The target is a DUF1540 domain-containing protein from Clostridium: MAKLNCSVKNCTNNYDSYCCINEIKVVGAQASASEATCCENFQESEDAFTNNIQTPNINLSINCEATNCNHNSNCTCEADYVDINGAWAYECGETKCSSFSCK

The starting antibody Fv, numbered sequentially along VH and along VL, is: VH: QVQLVQSGAEVKKPGSSVKVSCKASGGTLSRVLLNWVRQAPGQGLEWMGGIDPTRDRINYAQKFQGRVTITADKSTSTAYMELSSLRSEDTAVYYCARLSPDTEDNEDDIGVWGQGTTVTVSS VL: QSVLTQPPSASGTPGQRVTISCSGSSSIMGYGYINWYQQLPGTAPKLLIYDDKNRLSGVPDRFSGSKSGTSASLAISGLQSEDEADYYCAALLVRDVLEVFGGGIKLTVL

The predicted pose of the binder on its target:
Amino acid sequence: MAKLNCSVKNCTNNYDSYCCINEIKVVGAQASASEATCCENFQESEDAFTNNIQTPNINLSINCEATNCNHNSNCTCEADYVDINGAWAYECGETKCSSFSCK
Amino acid sequence: QVQLVQSGAEVKKPGSSVKVSCKASGGTLSRVLLNWVRQAPGQGLEWMGGIDPTRDRINYAQKFQGRVTITADKSTSTAYMELSSLRSEDTAVYYCARLSPDTEDNEDDIGVWGQGTTVTVSS
Amino acid sequence: QSVLTQPPSASGTPGQRVTISCSGSSSIMGYGYINWYQQLPGTAPKLLIYDDKNRLSGVPDRFSGSKSGTSASLAISGLQSEDEADYYCAALLVRDVLEVFGGGIKLTVL
């Protein structure tokens, strides 16, 4: 379980920089830098006027394909804090794990 | 650097229409939001509507729905705002504004405003 | 409603720290990126702070932005006479192509 800060406020799962689903997957099995990672669960929000306030999670489970990351243990993120960036993303490839730390 | 250059001031009669242009130079209309904001004399900023050309999305403030039309022409990097059925209370300065996400290449261009276009509606 | 609320005016003396507030609904504040604009008399607004706390290039570091809950703040330290202006907060909802403006606050430097 990690504390997540996500700046991708146009994601349907984002509220106030928290994530509202309790499990995400970071992809980028060959990643050697943050830019080669992304959040697989990104989904662009359709309309803020029709969205109800979702329940944010302070801690969530992070599955991670980026085995070159120092925080990765058996495809699970063991970091205490994770930052996901990609403000204004149009697709998941424009998001990234900024906490990626190459071995 | 991106600059937004708007068309010149206009004097209009009630019931007519005005079309204000906003040309971007030194940048594109891709991955940006273009807003139209007006300001009546002595008043605050009033959002009229905006366009996201990449997402093909347009939104209008409810107050102006049915009277305002916002368009963009990517080939000329020019946006337009047309306001119809003009009234004296539409007398204002009309601004276009360009907002983009923060990237390494655009530190100075994240938020750029046009110089404003004064529209005066009088009989 | 989704309107952003700002006090109508604030004042300070040179060298003082002034904090300008902005509040809105949980919906607007939770889903919006908060921008701060400065408008000097007779000029177009100028972006100072984007995405809640990021200072635009060329803006003095005595300007800072923050957001907590349903409230956002613009702080100006070391207040100077040229800081006398109108200040607007705005919430940018990118997917909605919508920027909600506050009513503005007139800052007077005494």

All structures and outcomes here come from comparing computed models, not from measurement.

Suppose someone swaps in VH P101K. Is that an upgrade for binding? No, it is predicted to be a wash. Lysine rests against target W88 just as proline does, and the starting design remains the baseline.

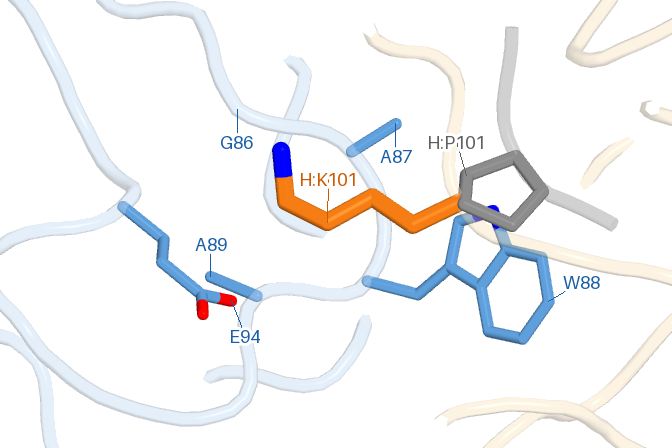
VH P101K near target A87, W88 and E94, with the old side chain gray, the new one orange and target residues blue. Each close-up shows one of several predicted models, with close polar atoms joined by dashes; the description keeps to bonds found in a majority of the models.

Would the binder bind better or worse after VH R31W with VL G30K/R95H? Far worse, the prediction says. VH W31 loses arginine's salt bridge to target E94 and its packing against Y90. VL K30 and H95 find new partners but give up hydrogen bonds to the target backbone, and the pose shifts. No single mutation can be blamed.

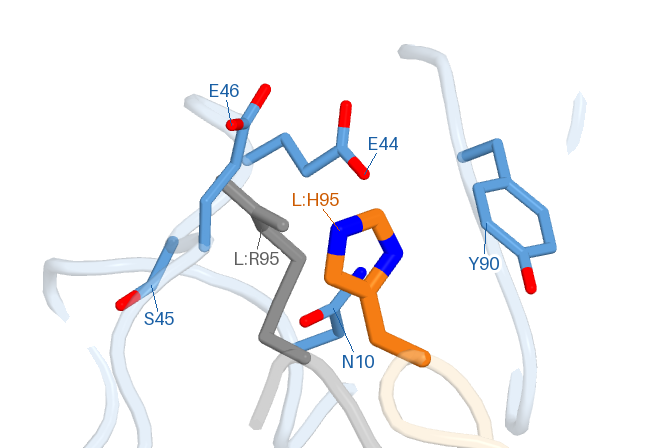
VL R95H near target E44, S45, E46 and Y90.

Does VH S100E make the binder less effective? No, it is expected to bind about equally well. Serine and glutamate both only graze target W88, so the new charge seems to have little to act on. The baseline stays.

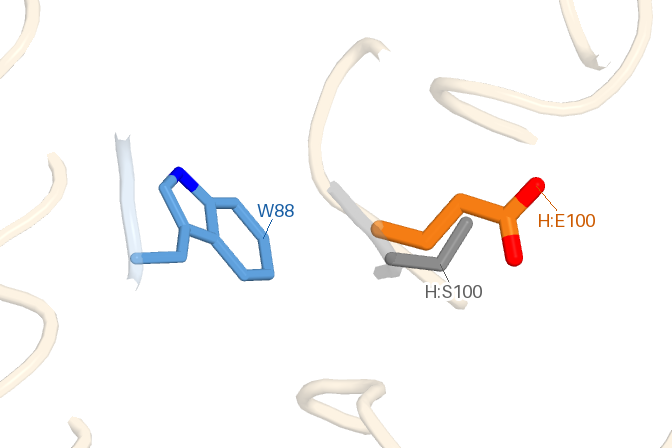
VH S100E beside target W88.

Suppose a candidate carries VH S100F with VL Y31H/V94Y. Is that an upgrade? No, a predicted downgrade. VH F100 finds no lasting partner, and VL H31 stays against target Y15 but loses the hydrogen bond to target N52. VL Y94 still meets target W88, yet VH L99 and VL Y33 stop packing there, perhaps because added bulk disturbs the fit.

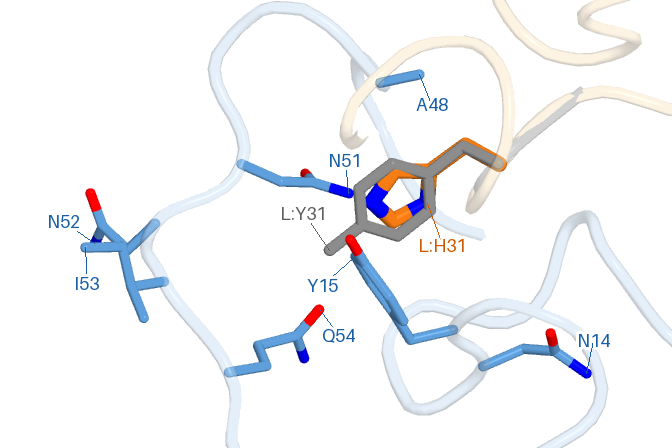
VL Y31H near target Y15, N52 and Q54.

Would binding be better or worse after VL Y31R? Better, as modelled. Tyrosine lies against target Y15 and bonds to the backbone of N52, whereas the long, flexible arginine hydrogen-bonds to target Q54. VL L93 also reaches target A48, and VH R57 replaces VH R55 in the salt bridge to target E44. The gain may reflect this wider rearrangement. This candidate becomes the baseline.

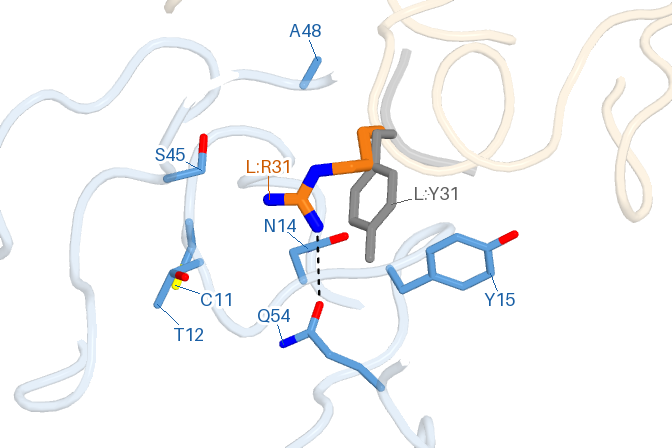
VL Y31R near target Y15, A48 and Q54.

Does VH P101R weaken binding? No, predicted binding is about the same. Arginine preserves proline's contact with target W88, while VL R31 trades target Q54 for the backbone of A48. The mutation is not kept.

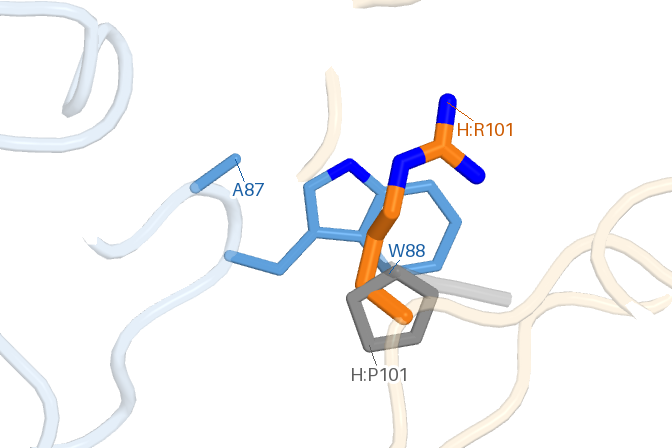
VH P101R beside target A87 and W88.

Suppose VH R31Q and VL I28D go in together. Is that an upgrade? No, it is computed to be a downgrade. Neutral glutamine loses the salt bridge to target E94, and aspartate abandons isoleucine's nonpolar contact with target F49. Either loss could account for the result.

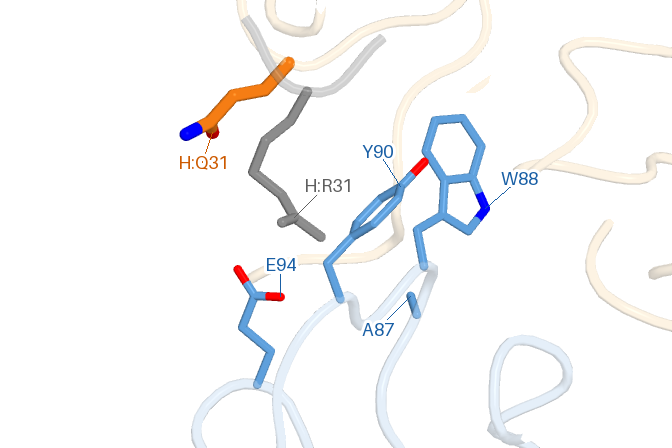
VH R31Q near target W88, Y90 and E94.

Would the binder do better or worse with VH L99P? Far worse, by prediction. Leucine presses against target W88, while proline makes no lasting contact, and VL contacts with target D47 and A48 also disappear. Proline probably both removes nonpolar surface from the tryptophan and constrains the base of CDR-H3.

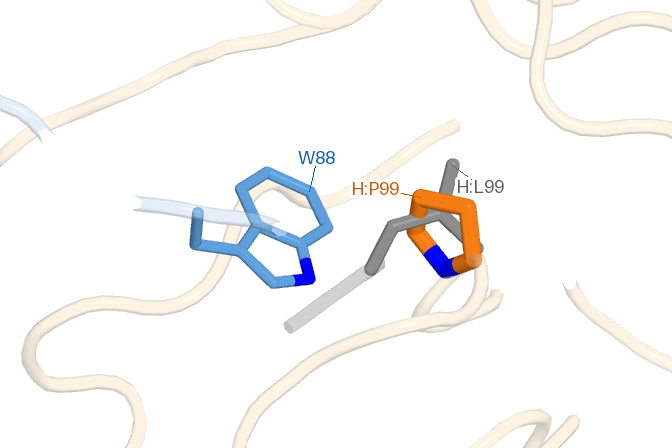
VH L99P beside target W88.

Does VH P101K/E104D/I110R render the binder less effective? Yes, weaker binding is predicted. VH K101 adds contact with target Y90 and a salt bridge to E94, and the shorter VH D104 escapes the like charge of target E35. However, the hydrogen bond from VH D52 to target Y90 and the salt bridge from VL K67 to target D16 vanish. VH position 110 has no stable target contact before or after, so any harm from it is presumably indirect.

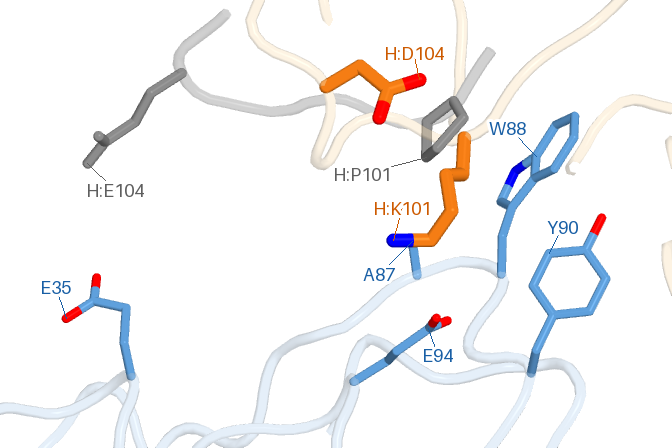
VH P101K/E104D near target E35, W88, Y90 and E94.

Suppose VH P101K/E104D comes with VL L93F instead. Is that an upgrade? Yes, a predicted upgrade, and the new baseline. VH K101 lies along target A87 and W88, VH D104 again avoids target E35, and VL F93 offers target A48 a larger nonpolar surface. VL D51 gains a hydrogen bond to target W88. The contrast with the previous candidate suggests that VH I110R hurts, VL L93F helps, or both.

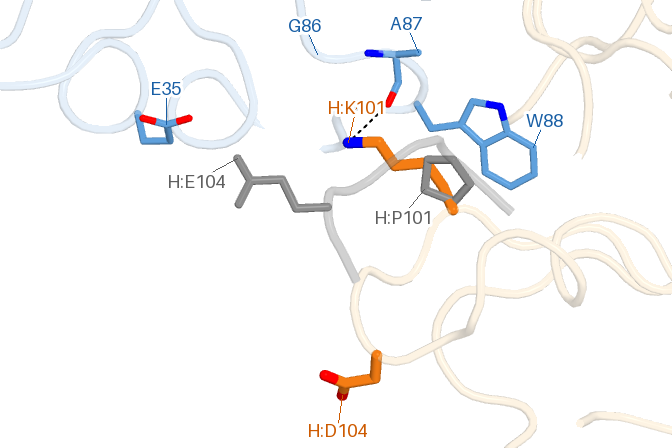
VH P101K/E104D near target E35, A87 and W88.

Would binding be better or worse after VL D51A? Far worse, in the model. Alanine cannot accept the hydrogen bond from target W88 and merely brushes A87 and W88. VH L33 also leaves that tryptophan, and new contacts with it from VH I110 and VL Y50 apparently fail to compensate.

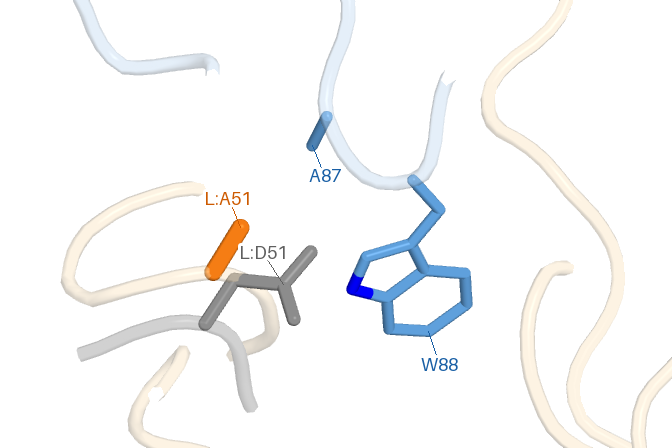
VL D51A beside target A87 and W88.

Does VH R55L/L99I with VL L98G make the binder less effective? Yes, it is expected to be much less effective. VH L55 stays against target Y90 but cannot pair with E44, and VL G98 has no side chain to cover target F49. VH I99 still touches target W88, though its branching differs. The three effects cannot be separated.

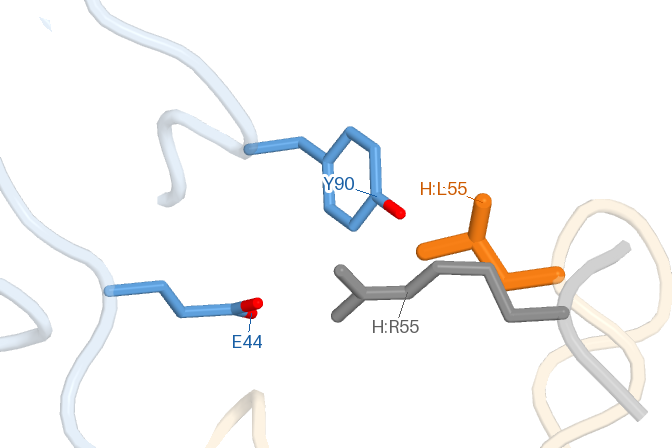
VH R55L beside target E44 and Y90.

Suppose VH R55P is the only mutation. Is that an upgrade? No, a large predicted downgrade. Proline keeps contact with target Y90 and loses the salt bridge to E44. VH R57 takes over that bridge, as it does in the successful VL Y31R candidate, so the exchange alone is a poor explanation. Proline may distort CDR-H2, and contacts elsewhere with target N10, W88 and Y90 are lost.

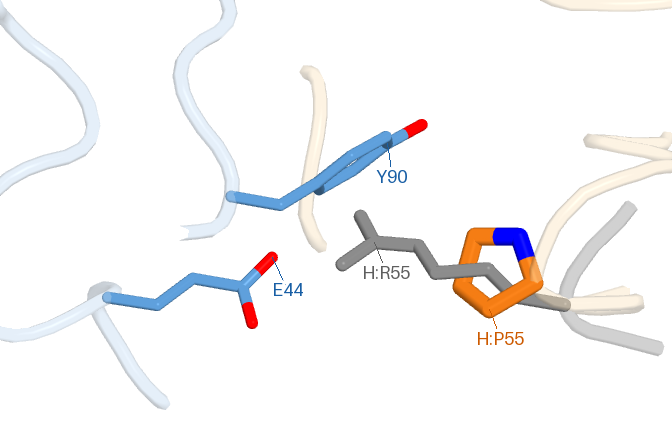
VH R55P beside target E44 and Y90.

Would the binder bind better or worse after VL D52P? Worse, the model suggests. Aspartate nestles against target K9 and pairs with its charge, while proline does neither. Neighboring VL D51 picks up the salt bridge but releases target W88, which appears to be an incomplete repair.

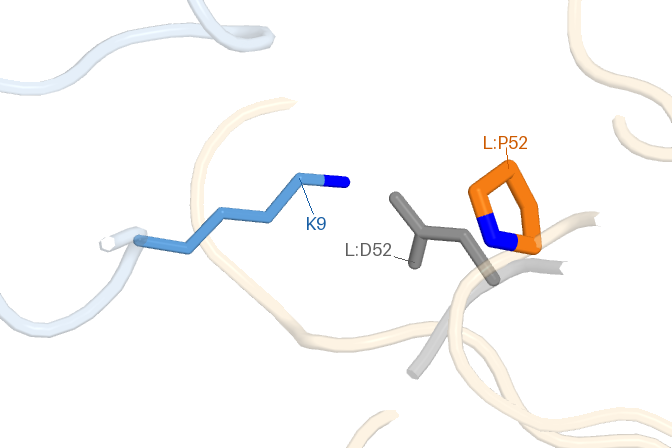
VL D52P beside target K9.

Does VH D102E with VL I34L weaken binding? No, predicted binding improves, and both mutations join the baseline. Neither position holds a target contact before or after. Elsewhere, the VL G69 backbone gains a hydrogen bond to target D16, and VL D51 loses its bond to target W88. The loops may settle differently, but the contacts do not clearly explain the gain.

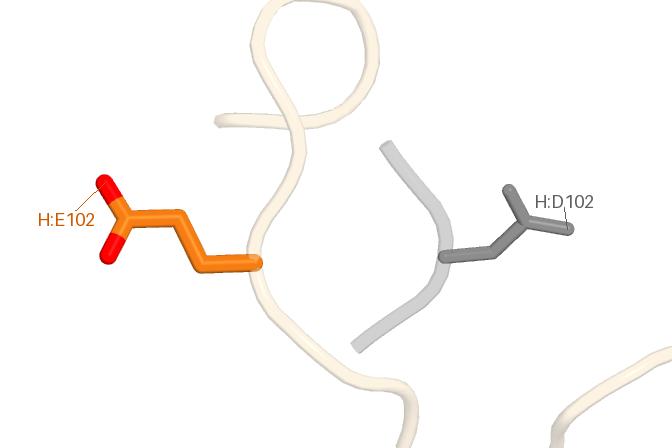
VH D102E, with the old binder laid onto the new pose and no target residue close enough to draw.

Suppose someone restores the original proline with VH K101P. Is that an upgrade? No, a computed downgrade. Proline still meets target W88, but VH R31 loses its hydrogen bond to the W88 backbone and its hold on target Y90 and E94. Since lysine makes little difference in the starting design, its value seems to depend on the other mutations now present.

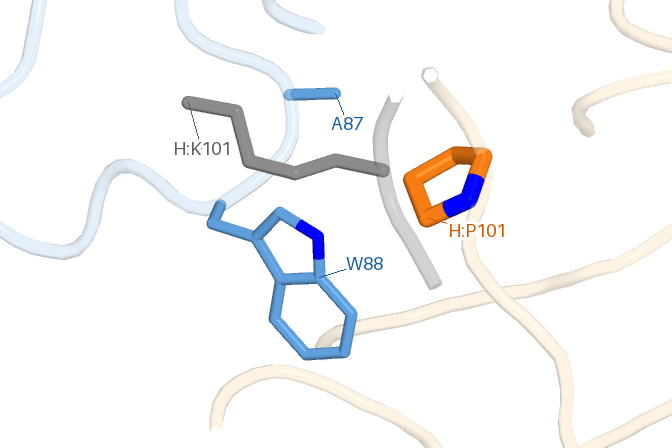
VH K101P beside target A87 and W88, with the old binder laid onto the new pose.

Would binding be better or worse with VL D51F? Far worse, according to the prediction. Phenylalanine presses on target A87 and W88, which aspartate now only skims, yet VH R31 loses its links to target W88, Y90 and E94. The baseline already lacks the VL D51 hydrogen bond, and alanine also fares badly, so a small polar side chain may matter more than that particular bond.

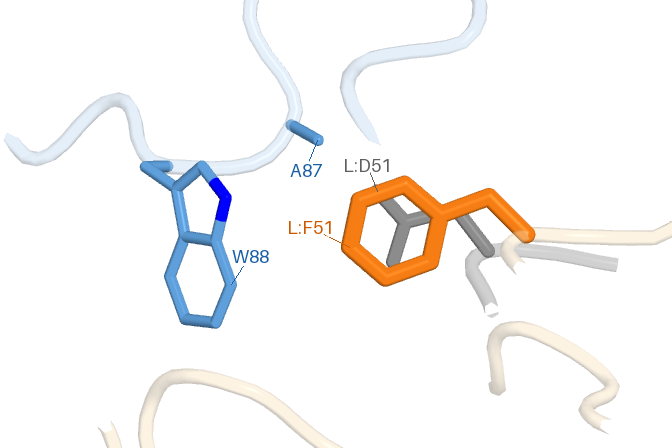
VL D51F beside target A87 and W88.

Does VH L99N with VL D96Y render the binder less effective? Yes, far less effective as modelled. VH N99 still touches target W88, but sets a polar amide against the ring. VL Y96 escapes the like charge of target D47 and reaches F49, while giving up the hydrogen bond to the A48 backbone. Either mutation could be responsible.

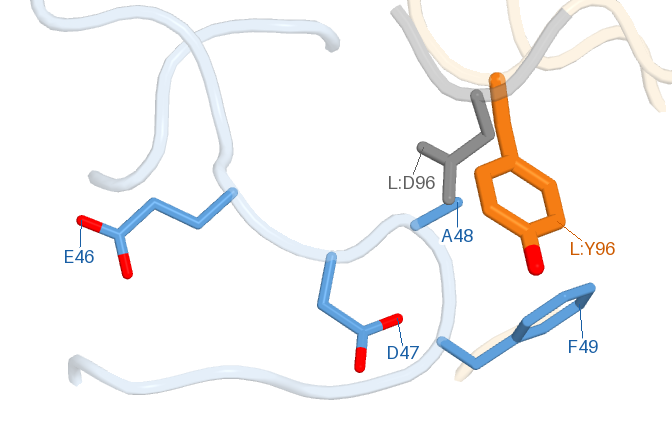
VL D96Y near target D47, A48 and F49.

The best design carries VH P101K/D102E/E104D and VL Y31R/I34L/L93F, and is predicted to bind far better than the start, with a confidently modelled interface: VH: QVQLVQSGAEVKKPGSSVKVSCKASGGTLSRVLLNWVRQAPGQGLEWMGGIDPTRDRINYAQKFQGRVTITADKSTSTAYMELSSLRSEDTAVYYCARLSKETDDNEDDIGVWGQGTTVTVSS VL: QSVLTQPPSASGTPGQRVTISCSGSSSIMGRGYLNWYQQLPGTAPKLLIYDDKNRLSGVPDRFSGSKSGTSASLAISGLQSEDEADYYCAALFVRDVLEVFGGGIKLTVL

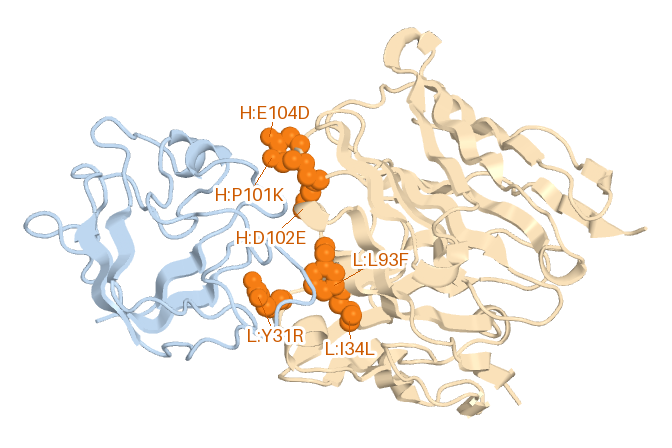
The final complex, with the target pale blue, the binder pale orange and side chains that differ from the start as orange spheres.

The predictions favor a binder that surrounds target W88 with nonpolar surface, supplied by VH L33 and L99, the stem of VH K101, and VL Y33, L92 and V94. Beside this cluster, VL D51 does much better than either nonpolar replacement. Around it they favor complementary charges: VH R31 for target E94, VH R55 for target E44, VL D52 for target K9 and VL K67 for target D16. Both VH arginines also lie against target Y90, which hydrogen-bonds to VH D52.

Target A48 and F49 appear to want nonpolar partners, here VL I28, F93 and L98, with VL D96 holding the A48 backbone. Near target Y15, arginine is favored over tyrosine at VL position 31. The predictions discourage proline at VH 55, VH 99 and VL 52, and combinations that strip away VH R31 or the cover over target F49. They also caution against adding bulk beside target W88 simply to gain contact.